Questions and answers on a minibinder for a GIY-YIG nuclease family protein

What stands out on this target? A tyrosine on one of its helices, whose broad ring lies beneath two helices of the binder at once. The target is a GIY-YIG nuclease family protein from Paenibacillus elgii, and the family is known for enzymes that cut DNA. The binder is a minibinder of 93 residues. A structure prediction model produced all the structures and outcomes below; none was measured, and whether any design really binds is unknown.

Target sequence: MSSNNKRYVVYAYELQDGYYYVGQTDNMDQRKKEHGTKKGASWTDIHKPISDPIIIYKDIASLYKTLQLETKITLQYMKKYGWRNVRGGKFSNTDDEVLFNKLFEYQKNNVLEFVIERPTNVPEEHRPPSYSGVNKSDEKLDVFNNLDFETGQWAKNSTYGSFNGSTSTLDRLEKFNCLEVAKKWYEKNHTKCRDIIFDEVVQRFEKLKSDKLKRLKDQDVK
Starting binder sequence: DDLKDLMELYVSLMDPNMSEEEAVEIGYMLYLFLSNDDLKEVMRLYKKDNPDAFDFDDDFDDDTDPEIVASMLAMILPDLAFNEDIDDFFRRR

The two are predicted to dock like this:
Amino acid sequence: MSSNNKRYVVYAYELQDGYYYVGQTDNMDQRKKEHGTKKGASWTDIHKPISDPIIIYKDIASLYKTLQLETKITLQYMKKYGWRNVRGGKFSNTDDEVLFNKLFEYQKNNVLEFVIERPTNVPEEHRPPSYSGVNKSDEKLDVFNNLDFETGQWAKNSTYGSFNGSTSTLDRLEKFNCLEVAKKWYEKNHTKCRDIIFDEVVQRFEKLKSDKLKRLKDQDVK
Amino acid sequence: DDLKDLMELYVSLMDPNMSEEEAVEIGYMLYLFLSNDDLKEVMRLYKKDNPDAFDFDDDFDDDTDPEIVASMLAMILPDLAFNEDIDDFFRRR
């Protein structure tokens, strides 16, 4: 399929009662008809749009970049309007406690430019452990200062560096047998992938493995 | 559990410094290794915790553009690597 013909937009809606929704689509005309109904996002069904959407980015060729921009803009709107008032991107769950838990997990490896607190209207038995003290550590403040908001990339001093640089991760990757995996995969799936020959699959795995090993070893500087 | 083992392998390839092209290529390689049933299962599990994810209808099938699927997988894998627990992901089954 030629994805060269698809053009994506990232947009935002102002909703009833000071709520916001950030979305993406390759067909804005159709998506407008769906929002505010059961066919649209859950958030815009609960809180109806009060105006036409604002187009923030347009003519994007890459779905992957569009999805990253969608989440970036969602986080910017959360900073500006309050995180409980905004949904979009990877933060689309309508329940405040569910969203709080997702933002809490997100901030373990990413810096938020805003503070989150457990919603007080959530029953105690459904709450995760209290955040008292978690976002007050000097280490957490340093992580917040190192967020590359445009890409969502982590700073070199983040928890991710320790996670990805672990001996078990590097050891697992070094033991990855590209040829053996490609053989097992090809045996199961060759009819699905007629346009890709076995040697190409092996070459792609070897390149991915080699590139990743190089980066992990460079990151593991003494 | 072949699916979980495969997903764990690709999660271990995630790197916060990788380029867009590299991320989508990893997603495409995972797509090539997933059966259609396994791909549907991964998307179903992800949507249980991300119900409006990708703004994509439930009409996912064999005619779906592989680049679109690769892009979706390229977004899911970093989440499983950095933002959630892959064991919890598969507990949704």

Where does the starting design sit? The tyrosine is target Tyr64, touched by binder Ala23 and Val24 on helix 2 and by Ser71, Ala74 and Met75 on helix 4. Elsewhere, binder Phe33 fills a greasy patch formed by target Ala182, Trp185 and Val201, while binder acids face target Arg31, Arg204 and Arg215. Each round tests one or more changes on the incumbent, the best design so far, which is replaced only by a design that ranks better.

What happens when the starting design takes Glu22Asn/Asp52Glu/Glu67Met? It ranks far worse, and the incumbent stays. Before the changes, Glu22 on helix 2 pairs with target Arg215 but sits near the like-charged Asp211. Asp52, in a loop, rests on target Ala41 and its side chain hydrogen-bonds to the backbone of Ser42. Glu67 only brushes Ser3. Afterwards the model finds no placement it trusts, so there are no new contacts to read. Losing the charge opposite Arg215 may contribute, but three changes came together.

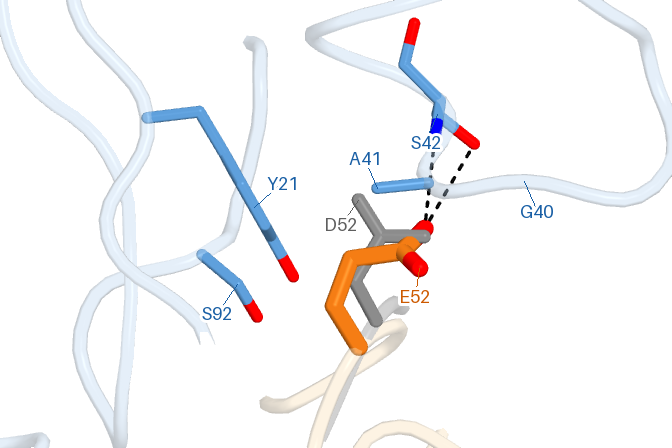
Asp52Glu, with the old side chain in gray, the new one in orange and target residues including Ala41 and Ser42 in blue. Only one of the repeated predictions is pictured each time, with dashes for its possible hydrogen bonds; the text counts only contacts that most of the models share.

What about Val24Thr/Asp52Asn? This pair also ranks far worse than the incumbent, which is kept. Val24 lies against target Tyr64, and Asp52 holds the Ser42 backbone as before. Again the model gives no reliable placement. Threonine is close to valine in size but carries a polar hydroxyl, which probably suits the face of a tyrosine ring less well. The round cannot separate that effect from the change at 52.

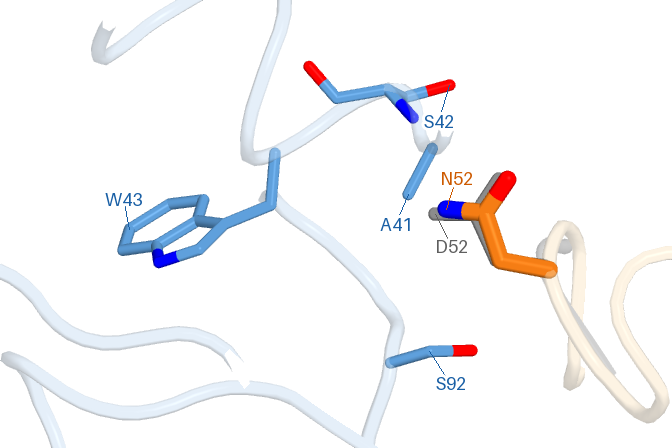
Asp52Asn, drawn with target residues Ala41, Ser42, Trp43 and Ser92.

What does Pro78Glu do, on its own in helix 4? It makes the design rank far better, and it becomes the new incumbent. Pro78 has no lasting contact with the target, whereas Glu78 hydrogen-bonds to target Tyr64. The whole pose shifts, and some contacts go: Leu9 leaves Phe176 and Phe33 leaves Ala182. Proline fits poorly inside a helix, so a likely reason is that glutamate suits helix 4 better while also offering Tyr64 a polar partner.

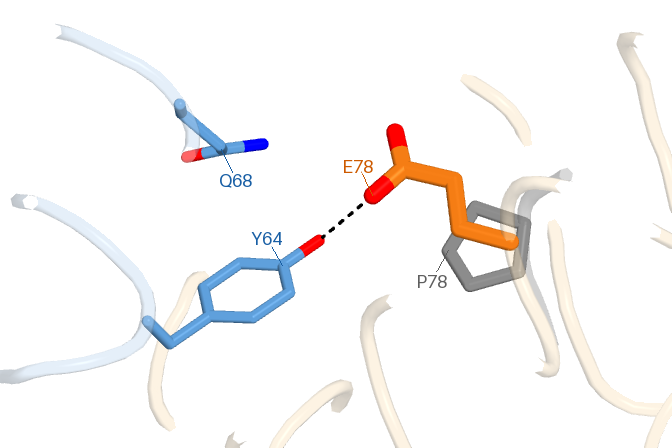
Pro78Glu beside target residues Tyr64 and Gln68.

Can helix 1 and helix 4 take Leu9Glu/Tyr10Phe/Ile68Glu? Yes: predicted affinity increases, and all three changes are carried forward. Leu9 had rested on target Trp185; Glu9 now lies against Leu179, Val181 and Phe205, and its side chain hydrogen-bonds to the backbone of Glu180, Val181 and Ala182. Phe10 settles on Leu179, Ala182 and Phe205, where Tyr10 had made only glancing contact. Glu68 keeps Ile68's contacts with Lys6 and Leu63 and adds a salt bridge to Lys6 and a hydrogen bond to Tyr8, despite having Asp26 nearby. The pose shifts again, and Leu13 and Asp15 lose their links to Lys212. The opposite charge facing Lys6 probably helps, but no single change can be credited.

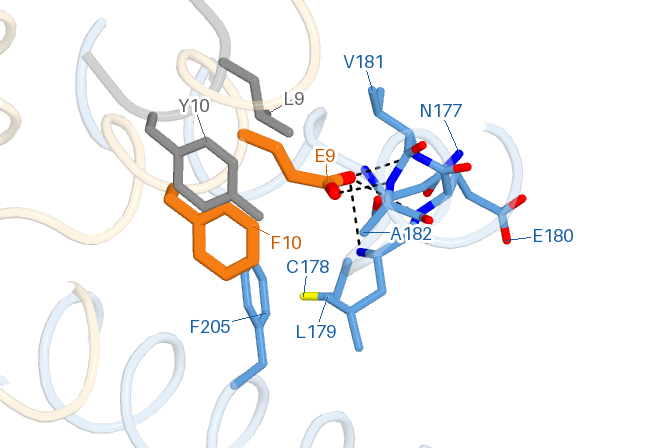
Leu9Glu and Tyr10Phe among target residues Leu179, Val181, Ala182 and Phe205.

What if the side chains facing Tyr64 grow, with Val24Ile/Ala74Lys? The design ranks far worse, so neither change is kept. Val24 had touched target Met1 and Tyr64; Ile24 holds neither. Lys74 still lies on Tyr64, as Ala74 did, but nearby Ala23 loses that ring and Glu20 loses Lys65. Both new side chains are larger, and the likeliest reading is that the space over Tyr64 is too tight for them. Which one does more harm is unclear.

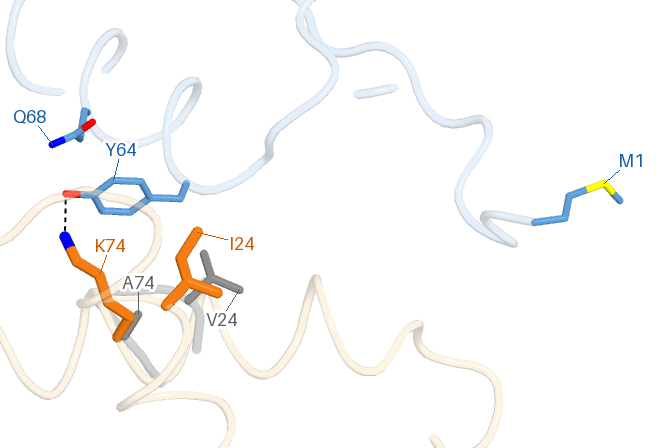
Val24Ile and Ala74Lys around target residues Met1, Tyr64 and Gln68.

Does helix 2 accept an aromatic ring at 25, in Glu8Val/Glu25Tyr? It is predicted to bind worse, and the incumbent remains. Glu25 both lies against target Arg204 and forms a salt bridge with it. Tyr25 keeps the contact but has only a hydrogen bond in place of the charge pair. At 8, on helix 1, a faint touch on Phe176 becomes a faint touch on Gly161. The lost negative charge opposite Arg204 is a reasonable suspect, though the two changes were not separated.

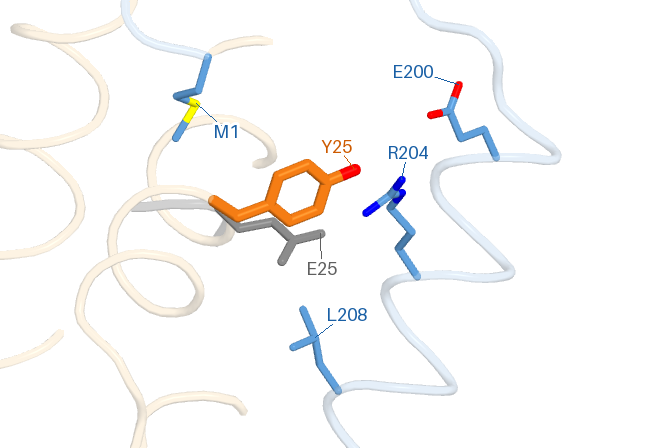
Glu25Tyr with target residues Met1, Glu200, Arg204 and Leu208.

How does the design respond to Asp65Gln/Met75Val? It ranks better, and both changes join the incumbent. Yet the contacts at these positions hardly move: residue 65, in a loop, stays against target Asn4, and residue 75, on helix 4, stays against Tyr64 and Leu67. Nearby, the backbone of Asp63 gains a hydrogen bond to Lys6, Glu68 reaches Tyr8 and Glu78 lies more closely on Tyr64, while Val24 loses Met1. These contacts do not clearly explain the gain, nor show which change brings it.

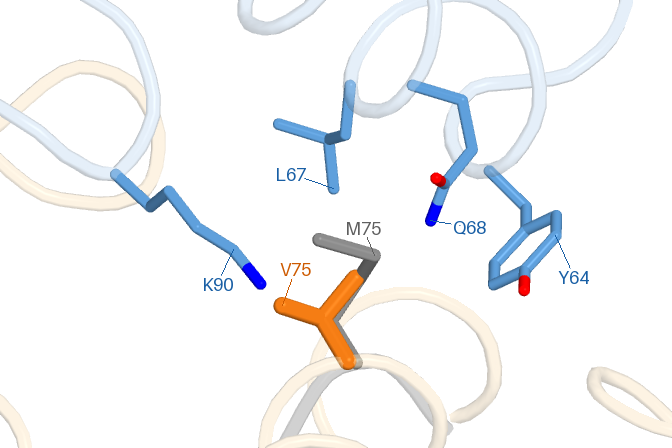
Met75Val near target residues Tyr64, Leu67, Gln68 and Lys90.

Would a positive charge help at 29, in Met29Arg/Ser35Pro? The design ranks about level with the incumbent, which stays. Met29, on helix 2, lies across target Val201, Arg204 and Phe205. Arg29 keeps Val201 and Phe205 and gains a salt bridge with Glu200, but gives up Arg204. Pro35, in a loop, holds Lys192 as Ser35 did and adds Trp185. The new charge pair may simply offset the contacts lost at Arg204 and around helix 1.

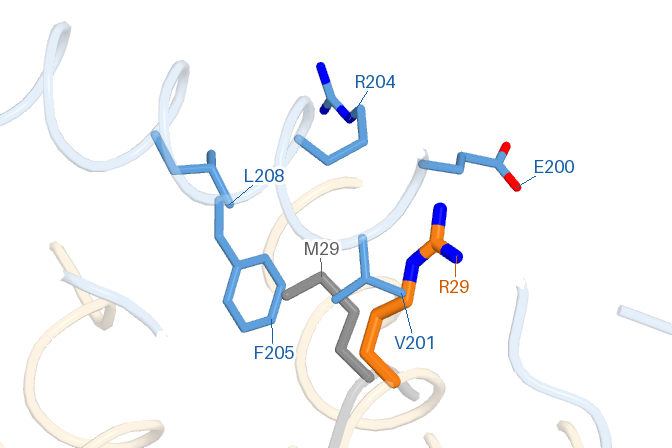
Met29Arg with target residues Glu200, Val201, Arg204, Phe205 and Leu208.

What follows from Leu34Met/Ala70Pro? Predicted affinity decreases greatly, and the incumbent is unchanged. The binder takes up a different pose. Leu34, in a loop, had only grazed target Lys192 and Arg194; in the new pose the backbone of Met34 hydrogen-bonds to Lys140. Ala70, on helix 4, had no lasting contact, and Pro70 now touches Tyr64. That added contact does not rescue the design. Proline tends to disrupt a helix, which is the likelier source of trouble, though the changes came as a pair.

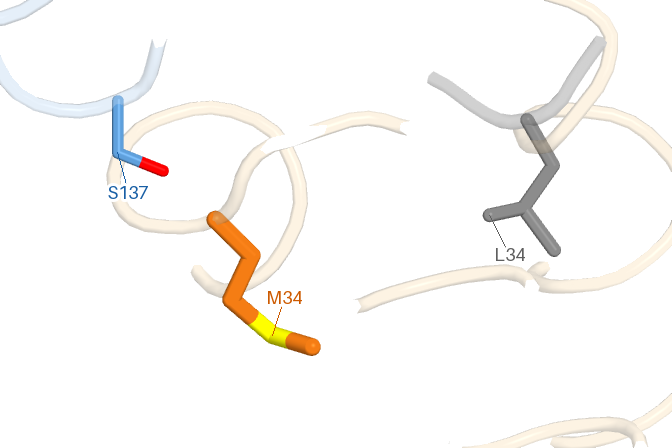
Leu34Met near target Ser137, with the old binder laid onto the new pose.

Is the acid at 9 needed, given Glu9Leu/Asp55Val? The design ranks about the same, so the incumbent stays. Leu9 gives up the hydrogen bonds to the target backbone at 180 to 182 but still lies against Phe176, Val181 and Ala182, and adds Cys178. Val55, in a loop, keeps touching target Arg31 without Asp55's salt bridge. Greasy contact at 9 may make up for the lost polar links.

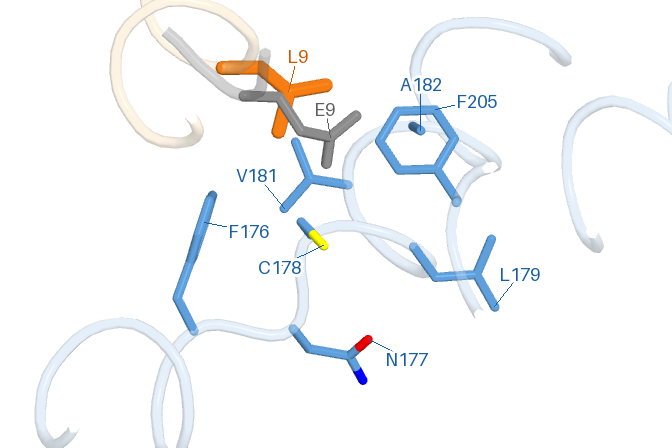
Glu9Leu among target residues Phe176, Cys178, Leu179, Val181, Ala182 and Phe205.

Can a loop carry a large ring, as in Asp52Trp/Phe54Tyr? The result is roughly a tie, and the incumbent is retained. Asp52's hold on target Ala41 and Ser42 disappears; Trp52 instead covers Leu67, Gly89 and Lys90 and hydrogen-bonds to Glu70. Tyr54 loses Phe54's contact with Leu67, but binder Phe56 moves onto that same leucine. The broad surface of tryptophan plausibly compensates for the hydrogen bonds lost at Ser42.

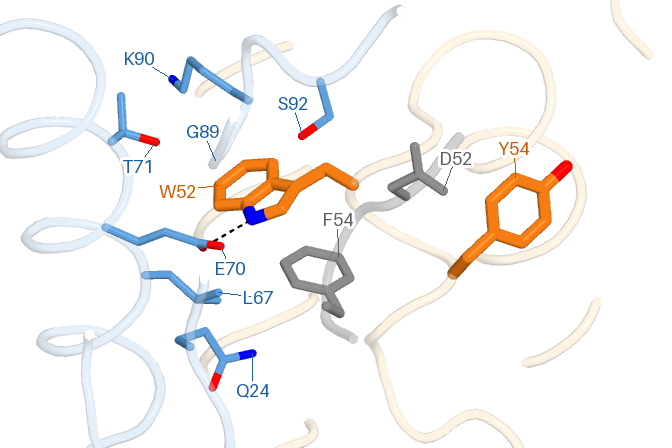
Asp52Trp and Phe54Tyr with target residues Gln24, Leu67, Glu70, Gly89 and Lys90.

Do the milder swaps Asp2Glu/Asn17Lys/Asn36Gln matter? Hardly: the design ranks level with the incumbent, which stays. On helix 1, Glu2 keeps Asp2's contact with target Trp185 and its salt bridge to Lys188. Residue 17, in a loop, grazes Arg215 and Gln219 either way. On helix 3, Gln36 loses Asn36's hydrogen bond to Arg194. The charge at 2 is preserved, which fits the small overall effect.

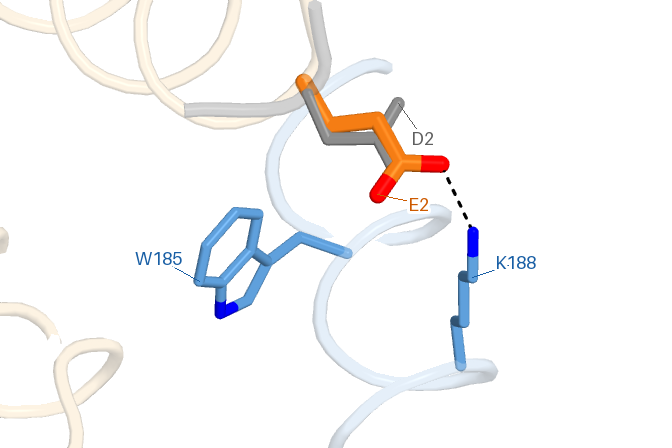
Asp2Glu beside target residues Trp185 and Lys188.

What does Asp5Phe achieve on helix 1? Nothing noticeable: predicted affinity stays about the same, and the incumbent is kept. Both Asp5 and Phe5 only skim target Val181. Even a large aromatic ring finds no firm hold here, so position 5 probably lies at the margin of the interface.

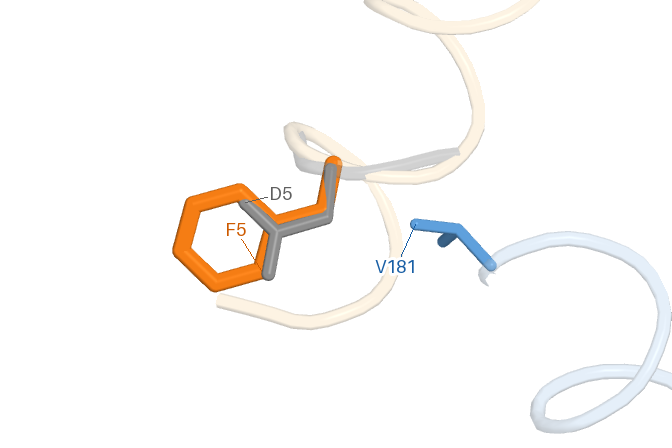
Asp5Phe near target Val181.

What happens with Ile26Glu/Asp57Asn/Glu78Tyr? The design ranks far worse, and the incumbent stands. Glu26, on helix 2, actually gains contact, lying on target Leu208 and forming a salt bridge with Lys212. Asn57, in a loop, loses a faint touch on Glu34. Tyr78 loses everything Glu78 had: hydrogen bonds to Tyr64 and Gln68, and contact with the Tyr64 ring. The loss at 78 looks the most costly, but this is an inference from a triple change.

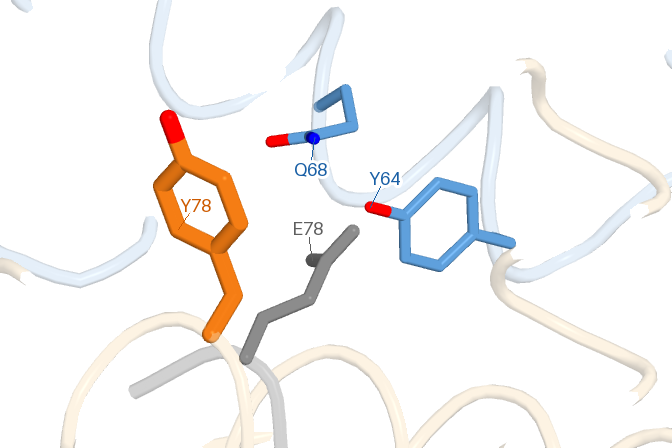
Glu78Tyr with target residues Tyr64 and Gln68.

And Glu9Leu alone? It ranks about equal to the incumbent, which is not replaced. Leu9 again trades backbone hydrogen bonds for contact with Phe176, Cys178, Val181 and Ala182. Around it, Asp2 and Leu3 leave Trp185, while Asp15 gains a salt bridge with Lys212. With no other change present, the near tie suggests that this site accepts either polar or greasy contact.

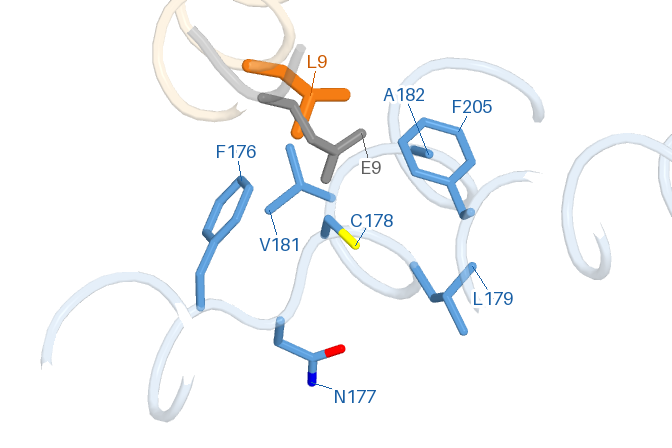
Glu9Leu, made alone, with target residues Phe176, Asn177, Cys178, Leu179, Val181, Ala182 and Phe205.

Does trimming acids help, in Asp38Leu/Asp55Ala? There is little to separate the design from the incumbent, which remains. Leu38, on helix 3, lies against target Trp185 just as Asp38 did. Ala55 is too short to do more than brush Gln24 and Arg31, and the salt bridge to Arg31 is gone. Surface charge pairs often add little, because both partners give up water to form them; that may be the case here.

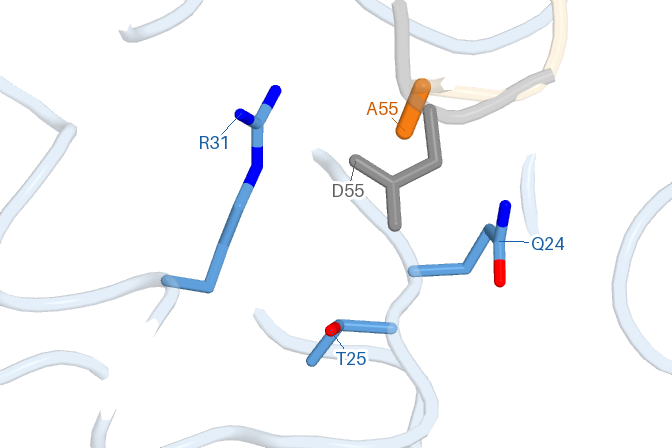
Asp55Ala with target residues Gln24, Thr25 and Arg31.

Finally, what of Asp88Glu on helix 5? It ranks about the same, and the incumbent stays. Neither side chain makes lasting contact with the target and the charge is unchanged, so little difference is expected.

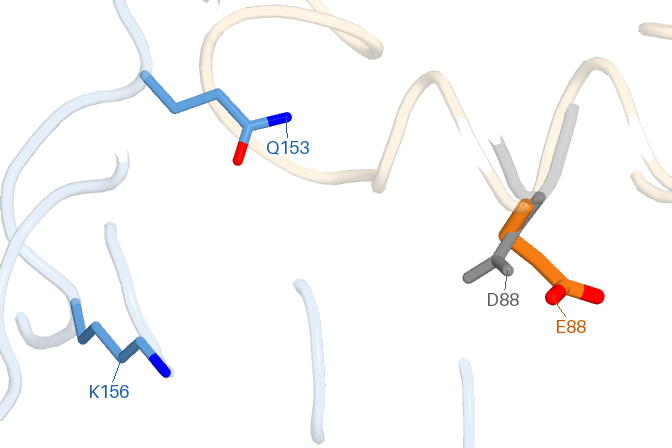
Asp88Glu near target residues Gln153 and Lys156.

Which design ends up best? The incumbent that came out of the Asp65Gln/Met75Val round. It carries Leu9Glu, Tyr10Phe, Asp65Gln, Ile68Glu, Met75Val and Pro78Glu, and it ranks far better than the starting design.

Final binder sequence: DDLKDLMEEFVSLMDPNMSEEEAVEIGYMLYLFLSNDDLKEVMRLYKKDNPDAFDFDDDFDDDTQPEEVASMLAVILEDLAFNEDIDDFFRRR

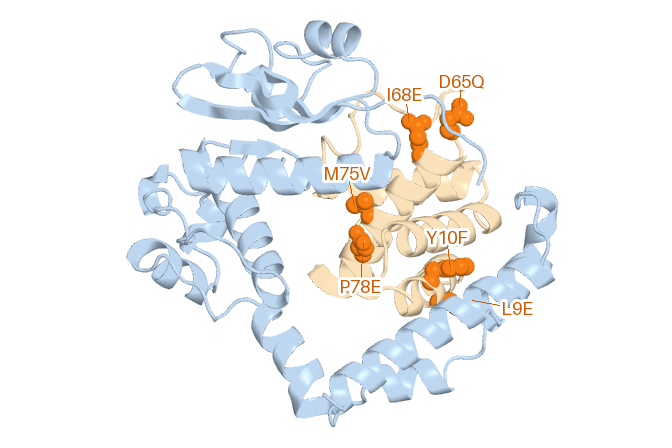
The whole final complex, with the target in pale blue, the binder in pale orange and the side chains that differ from the start as orange spheres.

So what does this target want from a binder? Above all, the predictions favor a well-fitted cover over target Tyr64. Glutamate at binder position 78 is the clearest lesson, since replacing proline there was tested alone; tyrosine at 78 appears only in a poor triple change. At 24, valine is the safest choice: threonine and isoleucine both sit in designs that rank far worse, though never alone. Alanine at 74 looks preferable to lysine, with the same doubt. At 75, methionine and valine make the same contacts, and valine belongs to the best design.

Where does charge belong? Acids suit the target's basic residues: Glu68 faces Lys6, Glu25 faces Arg204, and Asp2 or Glu2 faces Lys188. The support for 68 and 25 comes from combined changes. The acid at 55 seems dispensable, as valine and alanine there both appear in designs that rank about level.

Where is there freedom? Position 9 takes glutamate or leucine, and positions 5 and 88 tolerate the swaps tried. Position 52 is less clear: tryptophan appears in a near tie, but glutamate and asparagine appear in designs that fail badly alongside other changes. Phe33, in its greasy patch around Trp185, was never varied, so keeping it is prudent rather than proven.

What should be avoided? Proline within helix 4, extra bulk over Tyr64, and the loss of the acid facing Arg204. A new contact is not enough by itself: several changes gain one and still rank no better, so the predictions favor side chains that add contact without disturbing the helices around them.